Our target is the molybdopterin synthase sulfur carrier subunit from a Chloroflexota bacterium.

Here is its sequence: MQITVRFFASLRQTTGISDCTLDVPDGTNLQQAVELLIARYPSLAAHQASWHFAVNQTYAEPDTLLKPGDIISIFPYMAGG

And here is the minibinder we start from: SSEEEEKEIERFADIIREKLEIAIKEGKLDPNDEKGLYKYGFKIINKAAEDGFNVDPLFEALERVIEKILEEKKQ

Computed backbone of the complex, before any changes:
């Protein structure tokens, strides 16, 4: 299945893009999709610990199951300074 | 990406900040709870999407507002 990923704030600079698509197995959850994303953009690994996610317009936890055409919006942790 | 898009984001940021500040004043939202700020902000965006607004500039605006709130409330 295909999903879209959108990067916000410093994550755009880390990846060099504002969005991408992933082709993931059916039944993939958000955490598994993030692991595939980090495999493509290894520089993301250093910053992943406290990211915030929306799946479409809803706040999502790592165990959220993804559906074809879902849009993941990723925001970096800010308050940790 | 255009100057007009930037003005649109700034306009939405003002509206979103006002809504978040009201929720903080009413005790519905803790300004030091970054996860809570995003959760509440995504509800605002979802409601705007139901009203026909484009969500892309709203996500950008929300991120900017949350960053400022956290920076200002950090003691």
């Amino acid at each position: 299945m295909q999903i879209t990923v959108r990067f916000f704030a410093s994550l755009r600079q880390t990846t060099g893009i504002s969005d991408c698509t992933l082709d993931v197995p059916d039944g993939t959850n958000l955490q598994q999709a993030v692991e595939l994303l980090i495999a493509r953009y290894p520089s993301l690994a250093a910053h992943q610990a406290s990211w915030h996610f929306a799946v479409n317009q809803t706040y999502a936890e790592p165990d959220t199951l993804l559906k074809p055409g879902d849009i993941i919006s990723i925001f970096p942790y800010m308050a940790g300074g | 990406s255009s100057e007009e898009e930037e003005k649109e984001i700034e306009r939405f940021a003002d509206i979103i900040r006002e809504k978040l500040e009201i929720a903080i004043k009413e005790g519905k939202l803790d300004p030091n709870d970054e996860k809570g700020l995003y959760k509440y902000g995504f509800k605002i965006i979802n409601k705007a999407a139901e009203d026909g607004f484009n969500v892309d500039p709203l996500f950008e605006a929300l991120e900017r507002v949350i960053e400022k709130i956290l920076e200002e409330k950090k003691q």

All the structures and binding effects that follow are computed rather than measured, so they could be mistaken.

In the first trial, with F42E and F59I in the binder, predicted binding weakens. Originally, F42 rests against target A54, Y59 and F75, and F59 against target F8, A54, Q57 and F75. Now the binder docks differently: the glutamate goes to target Y77, M78 and A79, and the isoleucine keeps only F8 and F75. A charge probably suits that greasy patch poorly. The starting design remains the parent, the best design so far, on which we build each trial.

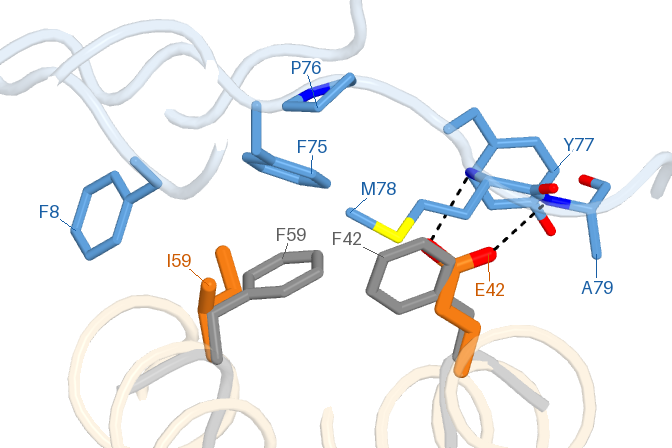
F42E and F59I near target F8, F75, Y77 and M78, with the old binder laid onto the new pose, old side chains gray, new ones orange and target residues blue. The close-ups each come from a single predicted structure, whose polar contacts are dashed; the description keeps to bonds found in a majority of the models.

In trial two, the E34D and L70F variant is predicted to be about neutral for affinity. The shorter aspartate, on helix 2, gives up hydrogen bonds to target H52 and the backbone of M78 and A79. On helix 3, the phenylalanine settles against target M78, which leucine only grazed. Perhaps loss and gain cancel. We keep the parent.

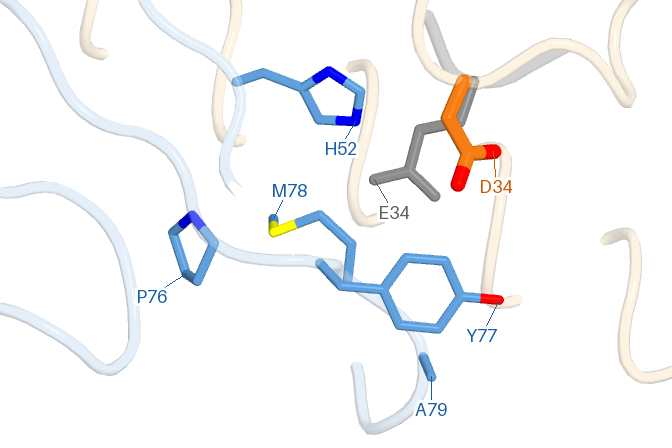
E34D beside target H52, Y77, M78 and A79.

For V55I and I66P, the computed outcome is a loss of binding. Position 55 still touches target Q57, and position 66 still only brushes target M78, while nearby contacts shuffle. Proline lacks the backbone hydrogen that a helix relies on, so it may disturb helix 3. Neither substitution is kept.

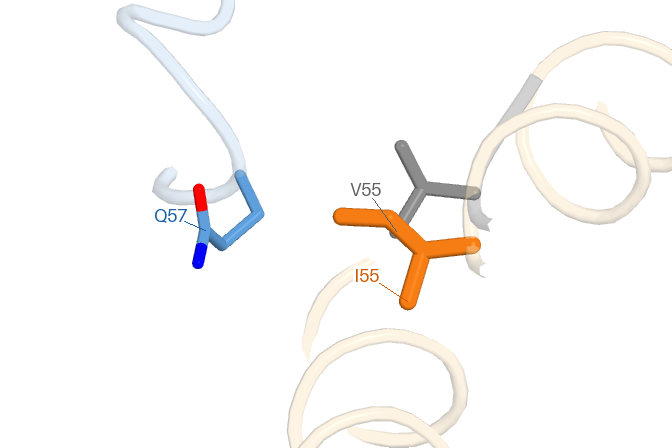
V55I next to target Q57.

Next we modify the binder through A49K and E63A, and its predicted affinity rises. On helix 2, lysine reaches target Q57 and forms a hydrogen bond, where alanine had no lasting contact. On helix 3, A63 lets go of target A9 and M78 but stays on F75, and binder E60 gains a hydrogen bond to the A9 backbone. The new bonds may help, as may removing a charge beside a nonpolar ring. This becomes the parent.

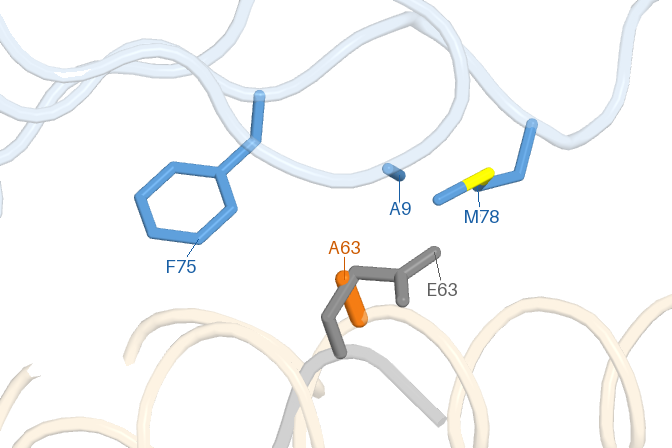
E63A with target A9, F75 and M78.

With Y38T and E60F, modelled binding weakens sharply. The parent's Y38 lies against target H52, Y59 and F75 and bonds to the P76 backbone. Threonine keeps only Y59 of these, adding Y77, and binder E34 loses its hold on target M78 and A79. Meanwhile F60 can form neither the glutamate's bond to target A9 nor its salt bridge with R12. Either substitution could be responsible, and we drop both.

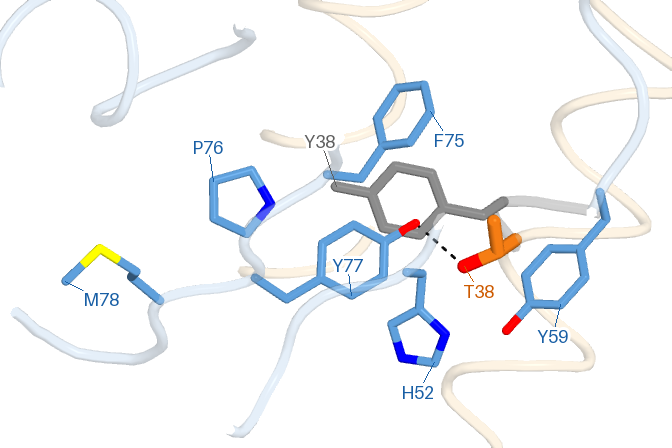
Y38T among target H52, Y59, F75 and Y77.

The Y38H and K39P variant is predicted to reduce affinity greatly. Histidine preserves much of the tyrosine's packing and bonds to target Y77, but proline loses the lysine's contact with target Y59. Binder E34 also loses its bonds to target H52 and M78. A proline distorting helix 2 would explain this, although we cannot clear the histidine. The parent stays.

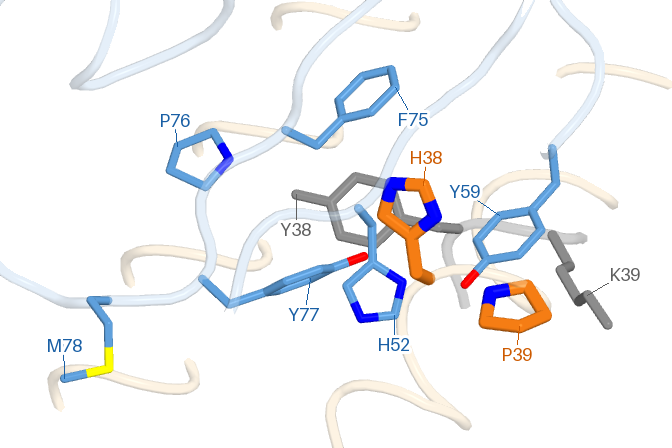
Y38H and K39P facing target H52, Y59, F75 and Y77.

The expected outcome of K49N and D56N is an improvement in binding. N49 keeps the hydrogen bond to target Q57, with less packing. Binder N56, on helix 3, still lies against target R6, but the salt bridge is gone. These contacts do not explain the gain, though they suggest that the salt bridge is dispensable. We carry both substitutions forward.

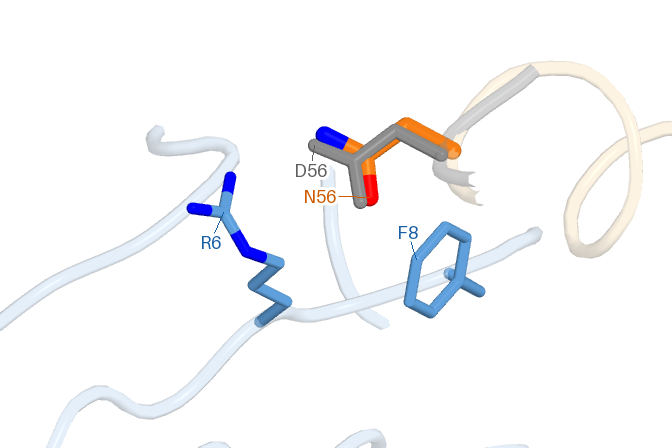
D56N beside target R6 and F8.

When we introduce F42R and N56G, predicted affinity falls steeply. In the parent, F42 covers target A54, Y59 and F75, and binder N56 touches target R6. The variant cannot be placed reliably, so we have no new contacts to read. Burying arginine is probably costly, and glycine may loosen helix 3. We keep neither.

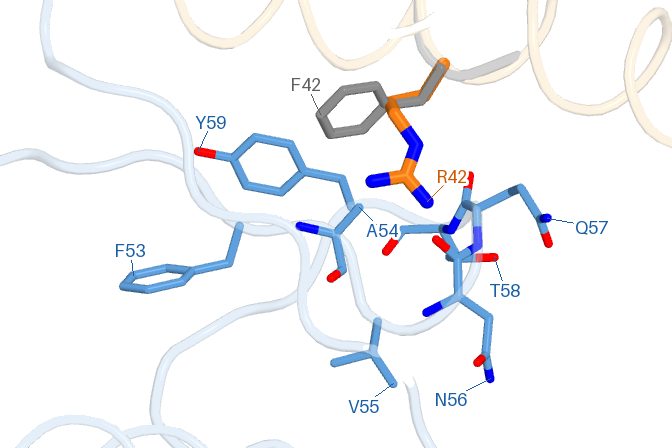
F42R, laid onto the parent's pose, near target A54, Q57 and Y59.

With N49K and F59M, computed binding improves. The restored lysine bonds to target Q57, as asparagine did. Methionine keeps the ring's contacts with target F8, Q57 and F75 and gives up S73. Elsewhere, binder F42 and N46 engage target Q57, and binder E67 bonds to target S10. A flexible hydrophobic side chain may let both helices settle better, but this trial does not isolate it. The pair gives us a new parent.

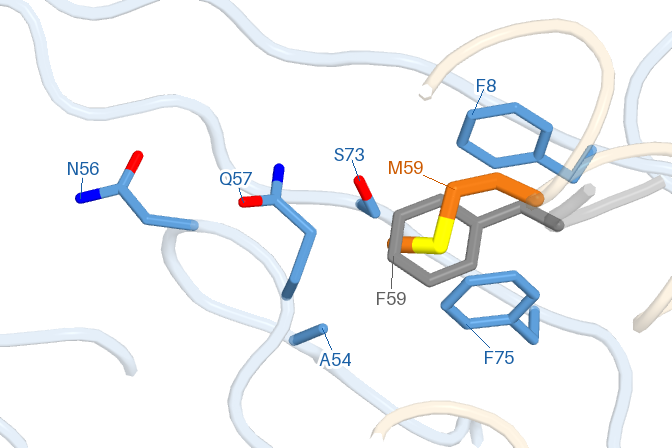
F59M among target F8, Q57, S73 and F75.

In trial ten, the N32Y and V55L variant is modelled as affinity-reducing. Position 32 sits in a binder loop and makes no lasting target contact either way. Leucine touches target Q57, as valine did, but binder K49 loses its bond to that glutamine and M59 loses its packing there. The larger side chain may crowd its neighbours, and we stay with the parent.

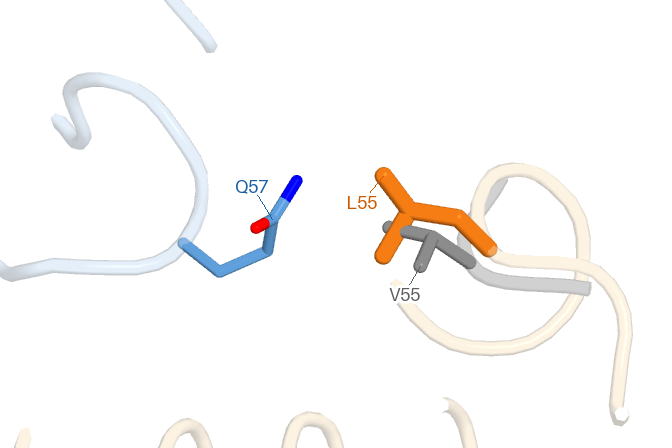
V55L next to target Q57.

For N46R and L70V, the predicted outcome is tighter binding. Arginine, on helix 2, retains the hydrogen bond to the backbone of target Q57 and adds packing against that residue. Valine touches target M78, as the parent's leucine does, while binder E34 loses its packing on target H52. Fuller coverage of Q57 is a plausible reason, though either substitution may contribute. Both join the parent.

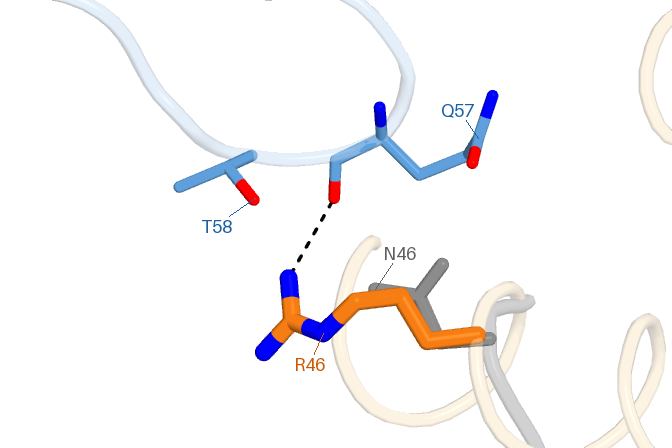
N46R alongside target Q57 and T58.

Now we alter the binder through Y38K and E60Q, and its computed affinity drops a long way. The parent's Y38 lies on target H52, Y59 and F75, while E60 touches target F8 and bonds to the A9 backbone. No trustworthy pose emerges for the variant. Lysine is probably a poor stand-in for a ring among aromatic neighbours, but E60Q may share the blame. We discard both.

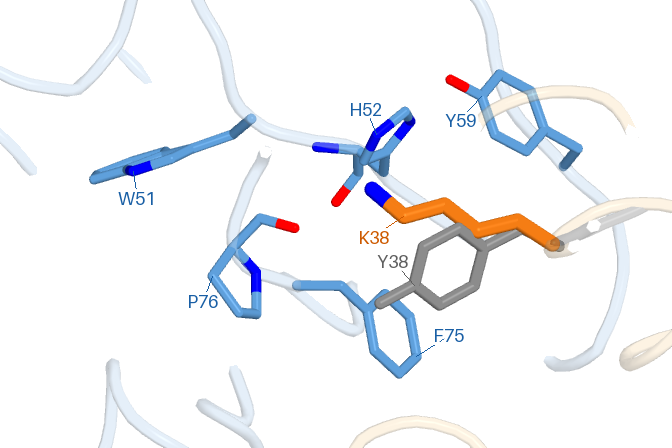
Y38K, laid onto the parent's pose, with target H52, Y59 and F75.

With E34W and K35R, predicted binding becomes much weaker. Arginine preserves the lysine's packing on target Y59 and its salt bridge with E61. Tryptophan lies against target H52, Y77 and M78, but forfeits the glutamate's hydrogen bonds to H52 and the backbone of M78 and A79. Binder K74 loses its bond to M78 too. That points toward position 34, where bulk seems not to replace polar anchoring. The parent is unchanged.

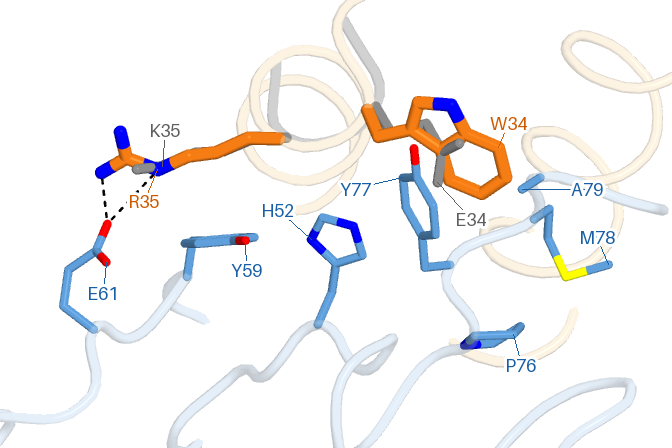
E34W and K35R near target H52, Y59, E61 and M78.

The R46Q and A63L variant is expected to cut affinity substantially. Glutamine keeps the contacts with target Q57 and adds a bond to T58. Leucine spreads from target F75 onto F8, A9 and M78. Yet binder E60 loses its bond to target A9, and binder E67 its bonds to target S10. Leucine may be propping helix 3 away from that surface, so touching more residues need not help. We leave both behind.

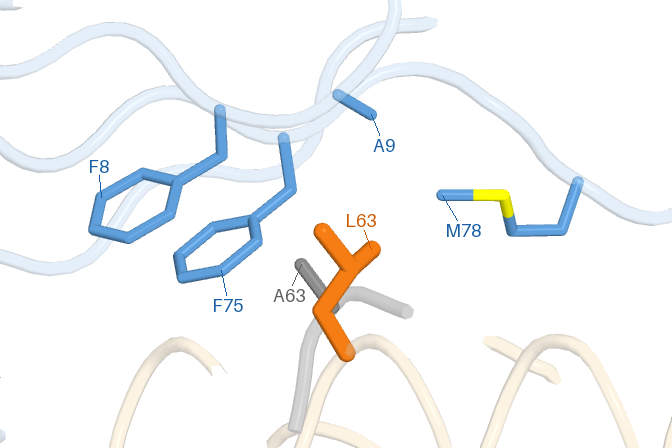
A63L among target F8, A9, F75 and M78.

The modelled outcome of K35Y and I45M is a large loss of binding. Tyrosine still meets target Y59 but cannot make the lysine's salt bridge with target E61. Position 45, also on helix 2, goes from grazing target Q57 to having no stable contact, and binder M59 slips off Q57. The missing charge pair is a likely contributor. Neither substitution goes forward.

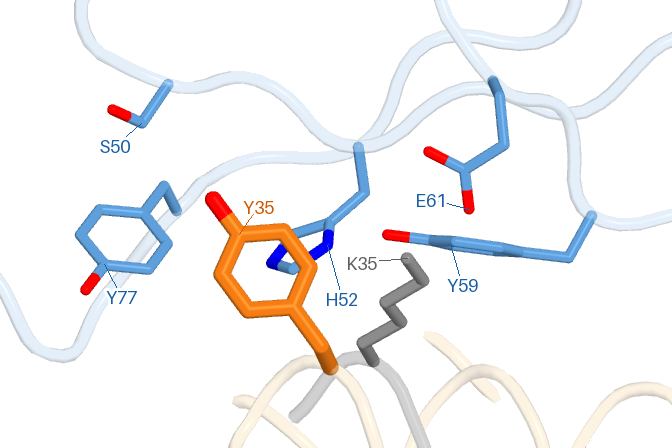
K35Y beside target H52, Y59 and E61.

We next introduce Y38K and M59K, and predicted affinity plunges. In the parent, Y38 contacts target H52 and Y59, M59 contacts target F8 and Q57, and both meet target F75. The variant has no dependable placement. Presumably two positive charges are too costly to bury against this largely aromatic surface, so the parent stands.

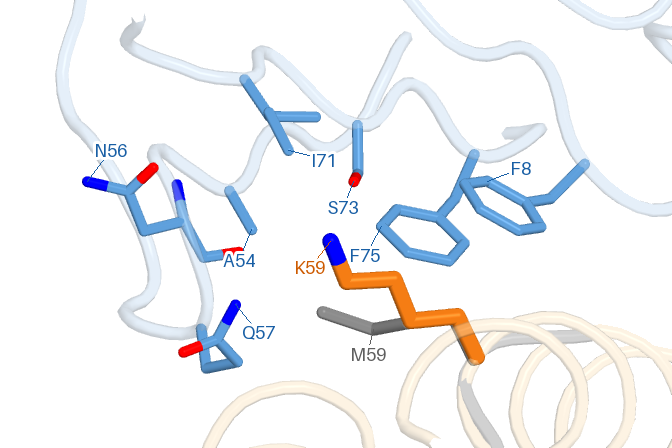
M59K, laid onto the parent's pose, near target F8, Q57 and F75.

With K49E and E60W, computed binding weakens. E49 only skims target Q57, where lysine made a hydrogen bond. Tryptophan lies against target F8, A9 and R12 but gives up the bond to the A9 backbone. Binder N56 also comes away from target R6, and binder E67 from the backbone of target S10. The added packing apparently fails to repay those losses, and we keep the parent.

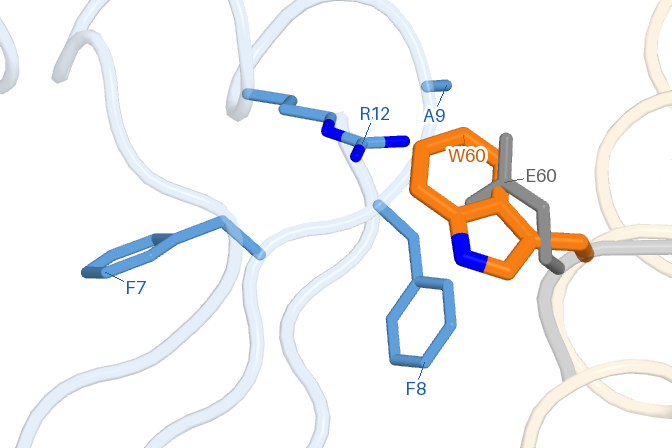
E60W with target F8, A9 and R12.

The best design overall is therefore the one from trial eleven. It carries N46R, A49K, D56N, F59M, E63A and L70V, has a confidently modelled interface, and is predicted to bind far better than the starting design.

Here is its sequence: SSEEEEKEIERFADIIREKLEIAIKEGKLDPNDEKGLYKYGFKIIRKAKEDGFNVNPLMEALARVIEKIVEEKKQ

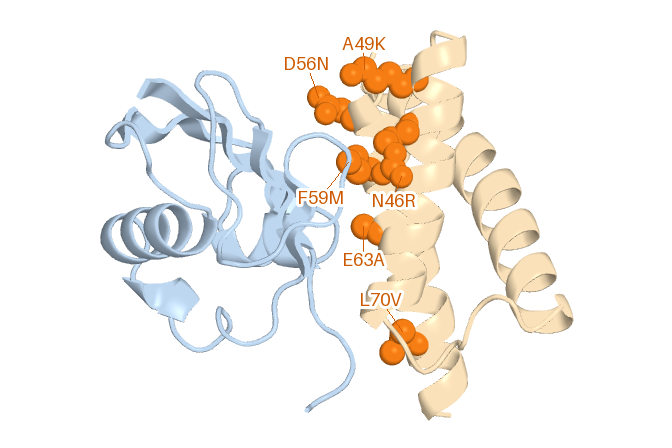
The whole final complex, with the target pale blue, the binder pale orange and side chains that differ from the start as orange spheres.

So what does this target want from a binder? Our substitutions come in pairs, so each preference is an inference. The predictions favor a hydrophobic centre over target F8, Y59 and F75, with aromatic rings at binder positions 38 and 42, methionine at 59 and a small alanine at 63. Around target Q57, they favor a long arginine at binder position 46, a hydrogen bond donor at 49 and a compact valine at 55.

At the rim, they favor polar partners: binder E34 for target H52 and the backbone of M78 and A79, binder K35 for target E61, a neutral binder N56 for target R6, and binder E60 and E67 for target A9 and S10. They disfavor charges at binder positions 38, 42 and 59, prolines within the contacting helices, and bulky side chains that gain packing at the expense of those polar bonds.